The nanobody covered a surface of the [ribosomal protein bS18]-alanine N-acetyltransferase from Desulfobacter sp. where strands, helices and a loop meet, presenting aromatic and aliphatic side chains alongside several basic ones. All structures and outcomes here came from prediction rather than measurement, and real binding may differ.

Target sequence: MSNDNARNYAVRHHSPAKSKDIIGYICYRVFSDKMHILKVAVALEWRGKGIASWLINACLKRTVKIGVGAAFLEVRCSSISAVKLYLKLGFDIVEKRKNYYLNPKEDASVMTRTLKEES

Starting nanobody: DVQLVESGGGLVNPGGSLRLSCAASGRTISTSSMGWFRQAPGKEREFVVAINAAGLYIDAVSLEGRFTISRDNAKNTVYLQINSLRPEDTAVYYCASRVSRDPGGFVDEFNADYWGQGTLVTVSS

Predicted complex (target, then binder):
Amino acid sequence: MSNDNARNYAVRHHSPAKSKDIIGYICYRVFSDKMHILKVAVALEWRGKGIASWLINACLKRTVKIGVGAAFLEVRCSSISAVKLYLKLGFDIVEKRKNYYLNPKEDASVMTRTLKEES
Amino acid sequence: DVQLVESGGGLVNPGGSLRLSCAASGRTISTSSMGWFRQAPGKEREFVVAINAAGLYIDAVSLEGRFTISRDNAKNTVYLQINSLRPEDTAVYYCASRVSRDPGGFVDEFNADYWGQGTLVTVSS
Repeated sequence: MSNDNARNYAVRHHSPAKSKDIIGYICYRVFSDKMHILKVAVALEWRGKGIASWLINACLKRTVKIGVGAAFLEVRCSSISAVKLYLKLGFDIVEKRKNYYLNPKEDASVMTRTLKEES
Repeated sequence: DVQLVESGGGLVNPGGSLRLSCAASGRTISTSSMGWFRQAPGKEREFVVAINAAGLYIDAVSLEGRFTISRDNAKNTVYLQINSLRPEDTAVYYCASRVSRDPGGFVDEFNADYWGQGTLVTVSS
């Protein structure tokens, strides 16, 4: 809706029906020197091919380049594969927020990563 | 030696269309991820669109689908179709490539192996 600080990238298969061909997606926002990852999704049949890792890493590097010092996200505690992916990408679990998700109700793991300039 | 040569830039009216070409030599593009980037005066180079070796493509959603990448492996050339041109699309457009072994990987501004010299697109008002 708004034209703002949200950034979105979509991975697609070549097809006339573009909305049906979204295979991977990332949405994030930069605010107060932090990157907030709002959504990362990869279609089931395309998982395990490095798409999510590439999306996340490319966007992390872009935010480091503009001086952002940290990234954070919320993820359903039950989303084991997503949590493992973020741990592998250098995020740490720092908090649990009770009943953060509503449909269905579920706690969130809050995960953060410190972003440092390479030296 | 790998070279990427962009062409097709020029002066266009708002609402028009333009097709850029990036001819590659020294390596076939079929095993590479190819991408288009742009840099407006005084701005950082920004990602526009990329295609990987598996034929998947990625774009920035804010560009509203106006930028489409395609490749012709027989001509060792990648194209950028730009539709509904706007004054803010004025920039030097760069082609880049990355040889990839990861089927889900795409070229980006941090991992590119080769860059072209760029071609200027100017959208008048």

Numbering is sequential along each chain and follows no antibody scheme. The binder's CDR2 and adjoining framework made backbone hydrogen bonds with target strand residues Asn8, Ala10 and Arg12. CDR3 reached target Lys49 in the loop and the helical residues Trp54, Lys61, Arg62 and Lys65.

## Variant 1: L56F

In CDR2, Leu56 lay against target Val11, His13, Ile23 and Trp46. With phenylalanine there, the design ranked far below the start. No reliable pose emerged, suggesting that the ring was too bulky for this site.

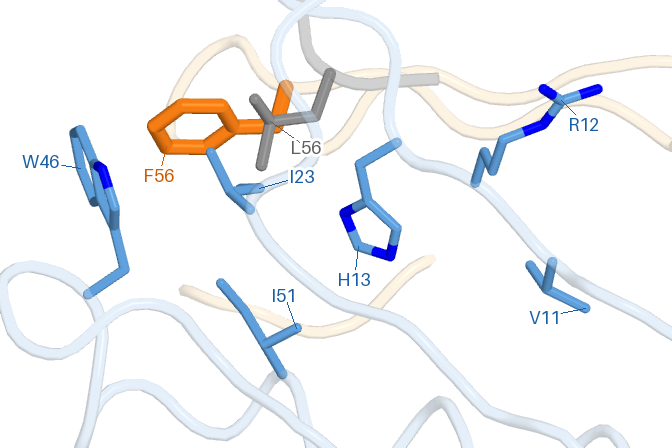
L56F, with the old side chain gray, the new one orange and target residues, including Val11, His13, Ile23 and Trp46, blue. Here and below, any dashes link polar atoms that lie close in one sampled model; the description keeps to bonds found in a majority of the models.

## Variant 2: E109P/F110W

In CDR3, Glu109 formed a salt bridge with target Arg62, while Phe110 rested on target Lys61, Arg62 and Lys65. Replacing both brought a large predicted loss. Pro109 made no stable contact, and Trp110 met target Ala58, Lys61 and Arg62. Binder Asp108 gained a salt bridge to Arg62, but the links from binder Glu44 to target Lys65 and binder Gly104 to target Lys49 disappeared. Either replacement could have been responsible.

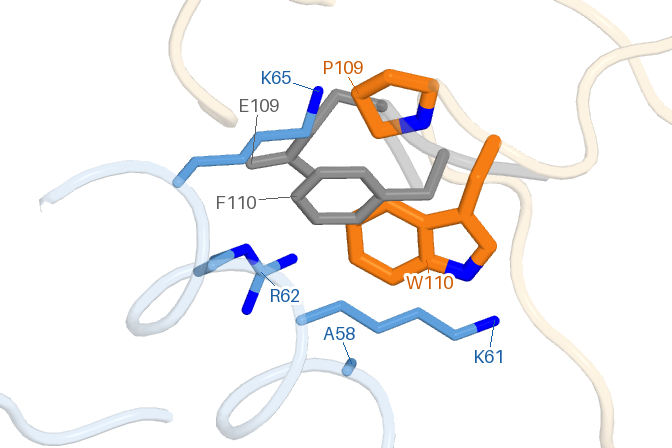
E109P/F110W with target Ala58, Lys61, Arg62 and Lys65.

## Variant 3: G104P

Gly104 in CDR3 shared a backbone hydrogen bond with target Lys49. The proline variant underperformed the start in silico. That bond vanished, as did the packing of binder Asp108 on target Trp54. Proline lacks an amide hydrogen and restricts the backbone, either of which may have disturbed the loop.

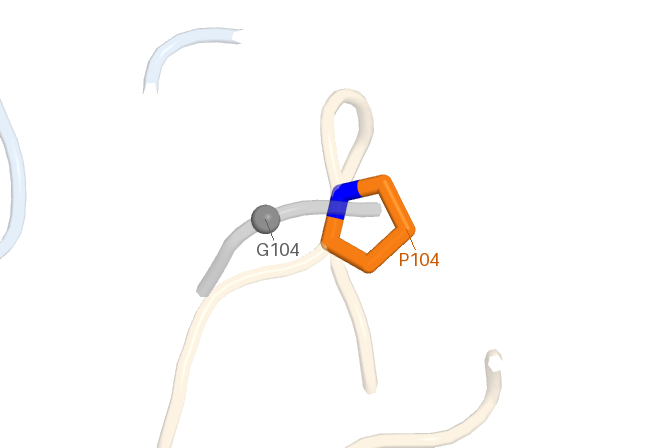
G104P, with the old binder overlaid on the new pose and no target residue near enough to draw.

## Variant 4: F110Q/N111V

In CDR3, Phe110 covered target Lys61, Arg62 and Lys65, whereas Asn111 only grazed target Trp54. The double replacement was far inferior to the start by the score, and its placement was uncertain. Losing a ring against the hydrocarbon stems of the basic side chains was a plausible cause, though Val111 may have contributed.

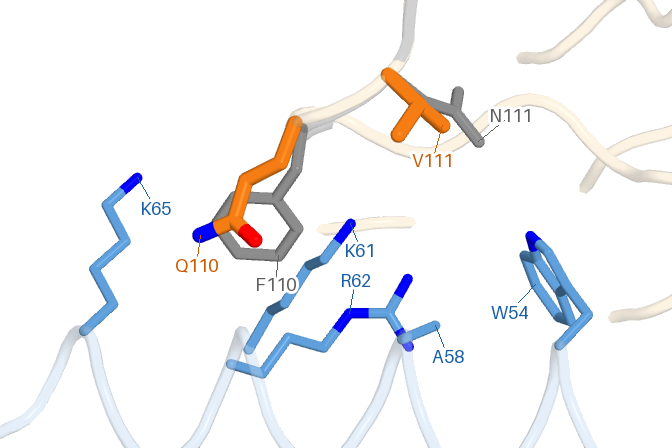
F110Q/N111V overlaid on the earlier pose, with target Trp54, Lys61, Arg62 and Lys65.

## Variant 5: E109F

Binder Glu109, the salt-bridge partner of target Arg62, became phenylalanine. The modelled interface deteriorated relative to the start. Phe109 settled on target Tyr9 and the pose shifted, breaking polar links to target Lys49, Trp54 and Lys65. Aromatic packing apparently could not make up for the charge pair.

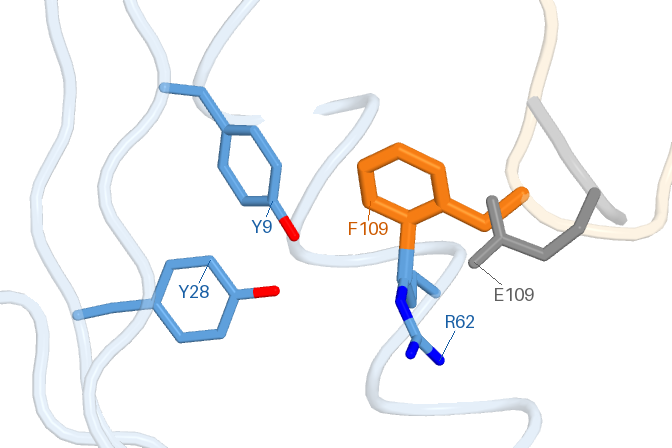
E109F, with the old binder overlaid on the new pose, beside target Tyr9, Tyr28 and Arg62.

## Variant 6: D102L

Asp102 in CDR3 only brushed target Lys49 and Gly50. The leucine variant outperformed the start in silico and became the best design so far. Leu102 had no lasting target contact, but binder Ile51 now packed against target His14, and binder Gly55 formed a backbone hydrogen bond with it. The benefit was therefore probably indirect.

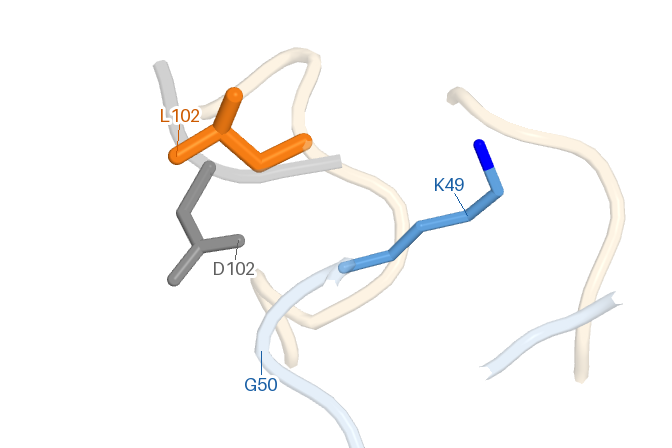
D102L with target Lys49 and Gly50.

## Variant 7: G105Y

Tyrosine replaced CDR3 Gly105, which had no consistent target contact. The variant ranked about level with the D102L design and was not kept. Tyr105 reached target Trp54, while binder Asp108 traded its hydrogen bond to Trp54 for a salt bridge with target Lys61, and binder Tyr57 left target His13. Gains and losses may have cancelled.

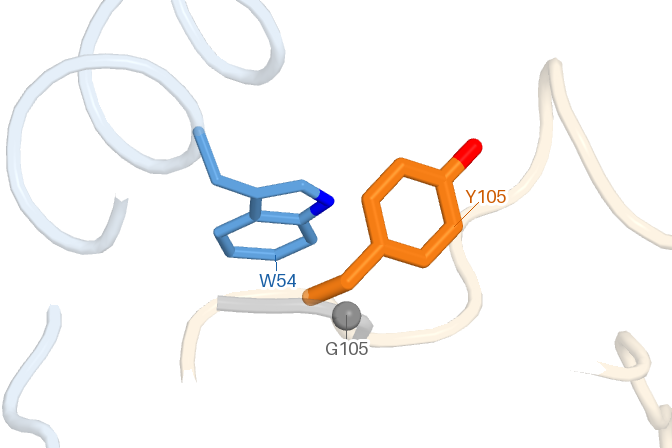
G105Y with target Trp54.

## Variant 8: E109G

Glycine removed the side chain of binder Glu109, which had paired with target Arg62. The predicted loss against the best design so far was large. Gly109 held no steady contact, and binder Asp108 lost its hydrogen bond to target Trp54. This again pointed to the salt bridge, with added loop flexibility a possible further cost.

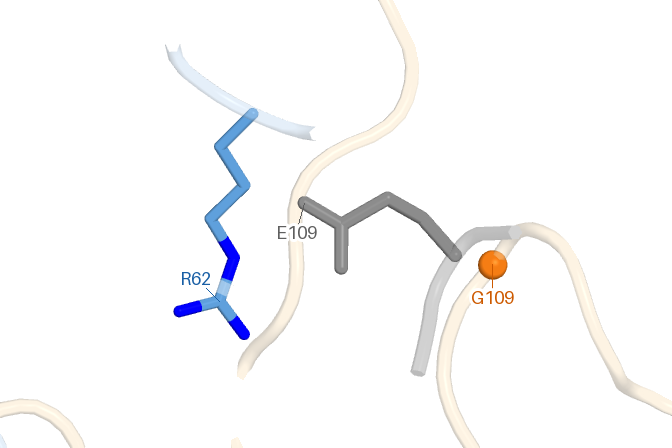
E109G with target Arg62.

## Variant 9: L56N/P103Q

In the best design so far, binder Leu56 contacted target Val11, His13 and Trp46, and CDR3 Pro103 leaned on target Lys49. The double replacement ranked far lower. Asn56 hydrogen-bonded to His13 and touched target Ile23 and Trp46, while Gln103 scarcely reached Lys49. A polar amide in a largely hydrophobic site, a looser CDR3, or both could explain the result.

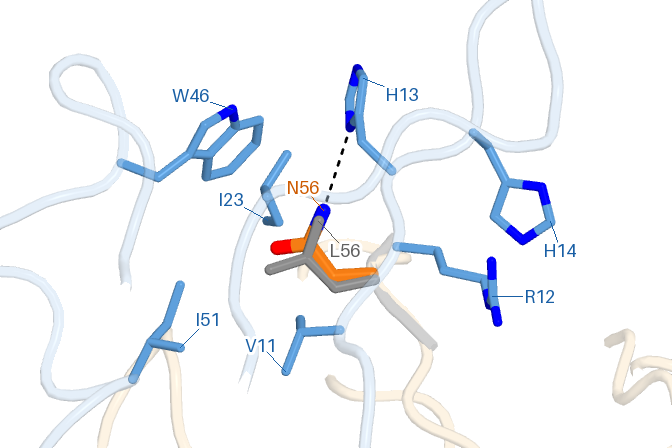
L56N with surrounding target residues, including Val11, His13, Ile23 and Trp46.

## Variant 10: I51G

The binder's Ile51, in CDR2, rested against target His14. Replacing it with glycine left the ranking essentially unchanged, and the edit was not carried forward. The contact disappeared, which suggested that it had contributed little.

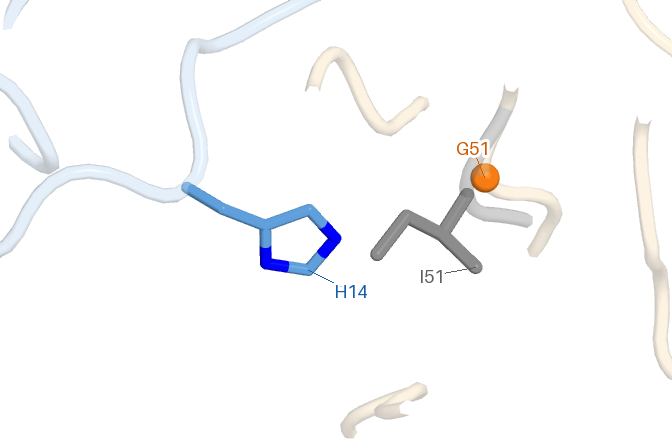
Binder replacement I51G with target His14.

## Variant 11: F106I

Phe106 in CDR3 packed against target Val11 and Trp54, and its backbone hydrogen-bonded to Trp54. With isoleucine, the modelled interface deteriorated sharply, and the binder could not be placed with confidence. The smaller, branched side chain probably could not span strand and helix as the ring had.

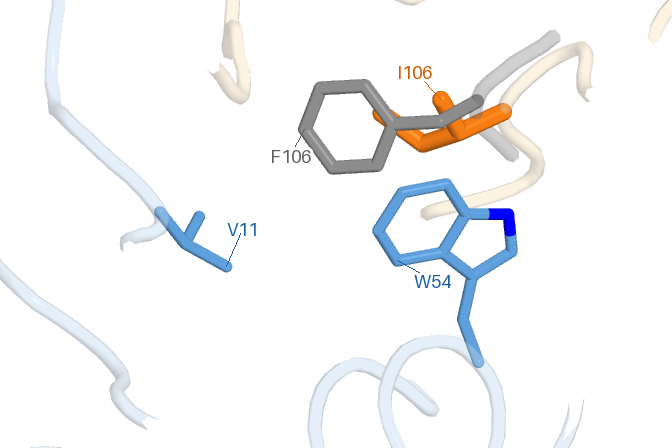
F106I with target Val11 and Trp54.

## Variant 12: Y57T/I58G

In CDR2, Tyr57 lay along target Arg12, His13 and His14, and Ile58 contacted target Tyr9, Ala10, Val11 and Trp54. The double replacement was superior by the score and joined D102L in the best design so far.

Thr57 retained the backbone hydrogen bond with Arg12, while Gly58 made only glancing contacts. Several links to His14 were lost, but binder Phe47, Leu56 and Asp59 gained packing on target Trp54, Ile23 and Arg12, respectively. Reduced bulk may have let the binder settle differently, although neither replacement could be credited alone.

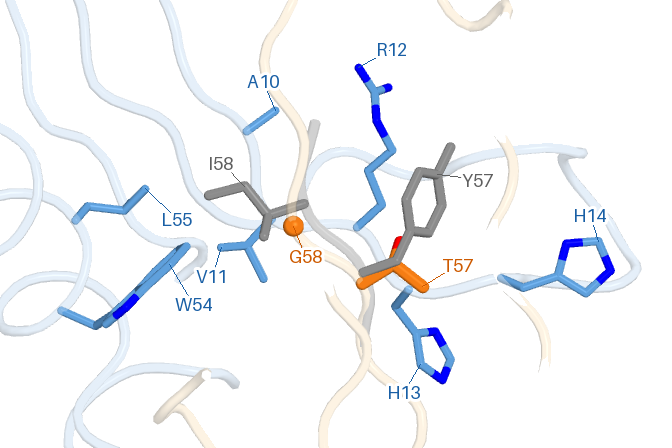
Y57T/I58G with target Ala10 through His14, Trp54 and Leu55.

## Variant 13: G58V

The binder's new Gly58, which hardly touched target Ala10 and Val11, became valine. This brought a predicted gain over the preceding design and was retained. Val58 packed against target Val11 and Trp54, probably filling hydrophobic space left by glycine with a side chain well suited to strands.

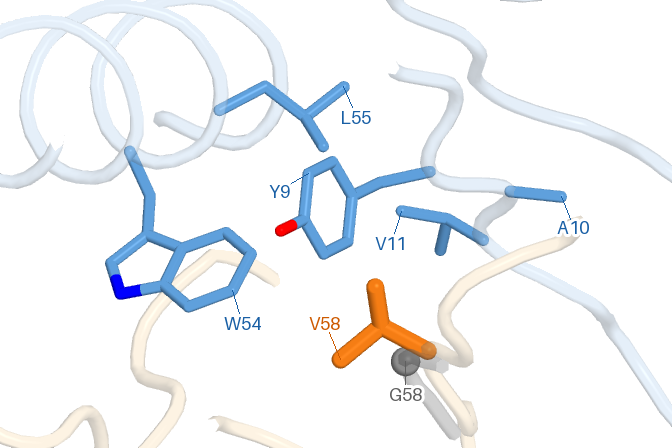
G58V with target Tyr9, Ala10, Val11, Trp54 and Leu55.

## Variant 14: L56D/P103W

Binder Leu56 sat among target Val11, His13, Ile23 and Trp46, and binder Pro103 against target Lys49. In silico, the variant greatly underperformed the best design so far. Asp56 contacted only His13, including through a hydrogen bond, while Trp103 maintained packing on Lys49. Lost hydrophobic contact at position 56 was a likely cause, but was not tested separately.

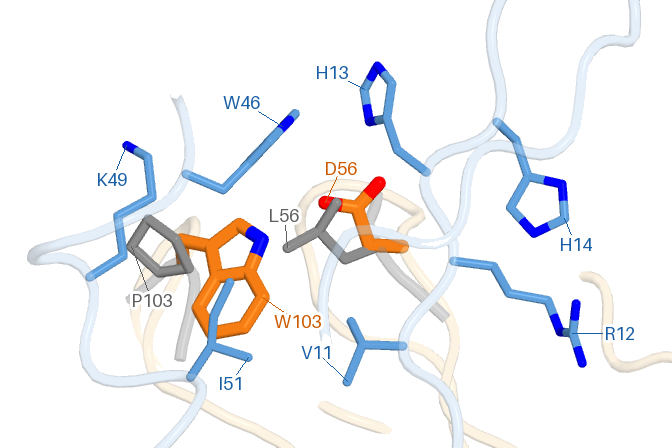
L56D/P103W with nearby target residues, including Val11, His13, Trp46 and Lys49.

## Variant 15: D108Q

Asp108 in CDR3 both hydrogen-bonded to and packed against target Trp54. The glutamine variant ranked far below the best design so far and gave no dependable pose. Its longer, neutral side chain may have misplaced the hydrogen-bonding group.

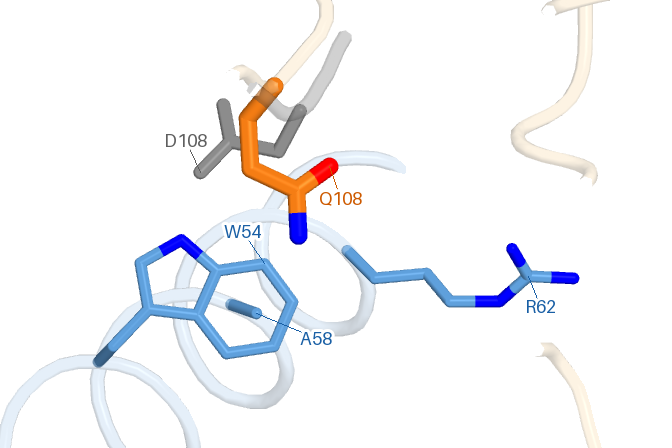
D108Q with target Trp54, Ala58 and Arg62.

## Variant 16: D108T

Threonine replaced the same binder aspartate beside target Trp54. By the score, it was inferior to the best design so far. Thr108 preserved the packing but not the hydrogen bond, suggesting that this bond or the negative charge mattered.

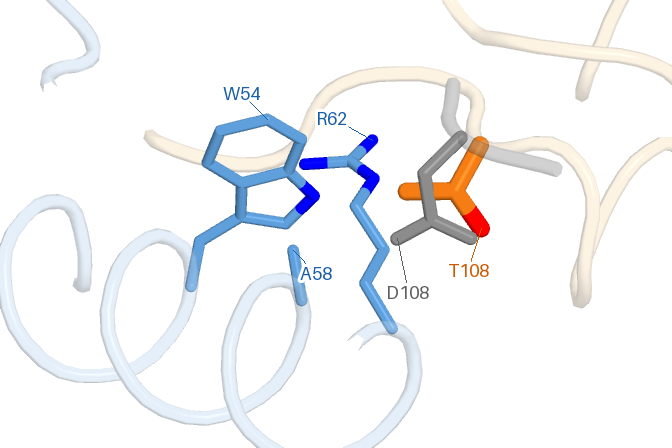
D108T with target Trp54, Ala58 and Arg62.

## Variant 17: D108V

Valine, shaped like threonine but nonpolar, took the place of binder Asp108 against target Trp54. A large predicted loss followed. With no trustworthy pose, contacts could not explain it, but the result fitted a preference for a short, polar side chain.

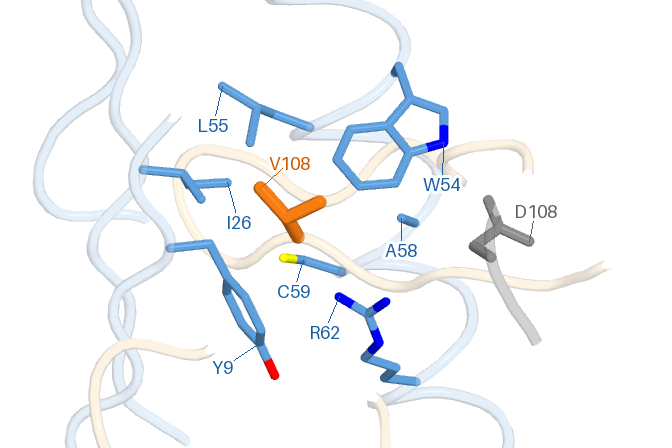
D108V overlaid on the earlier pose, with target residues including Tyr9, Trp54, Ala58 and Arg62.

## What the predictions favored

The best design overall was variant 13, carrying Y57T/I58V/D102L relative to the start. It ranked far higher than the starting nanobody, and its interface was predicted with confidence.

Final nanobody: DVQLVESGGGLVNPGGSLRLSCAASGRTISTSSMGWFRQAPGKEREFVVAINAAGLTVDAVSLEGRFTISRDNAKNTVYLQINSLRPEDTAVYYCASRVSRLPGGFVDEFNADYWGQGTLVTVSS

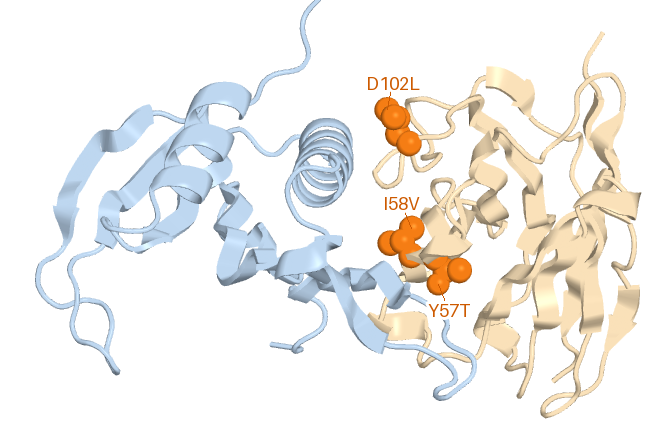
The final complex, with the target pale blue, the binder pale orange and side chains that differ from the start as orange spheres.

Along the target strand, the predictions favored backbone pairing through binder residues 57, 59 and 61, with Asp59 facing target Arg12. Leucine suited binder position 56, where every variant with an aromatic, polar or charged residue ranked far lower, though the latter two carried a second replacement. Compact threonine and valine were the preferred pair at 57 and 58.

In CDR3, the predictions favored Phe106 and Asp108 against target Trp54, acidic Glu109 opposite target Arg62, Gly104 beside target Lys49, and leucine over aspartate at 102. Support for binder Pro103 and Phe110 came only from double replacements. The changes to avoid were disturbing the hydrophobic fit of Leu56, placing proline at 104, removing the ring at 106, and giving up either carboxylate at 108 or 109.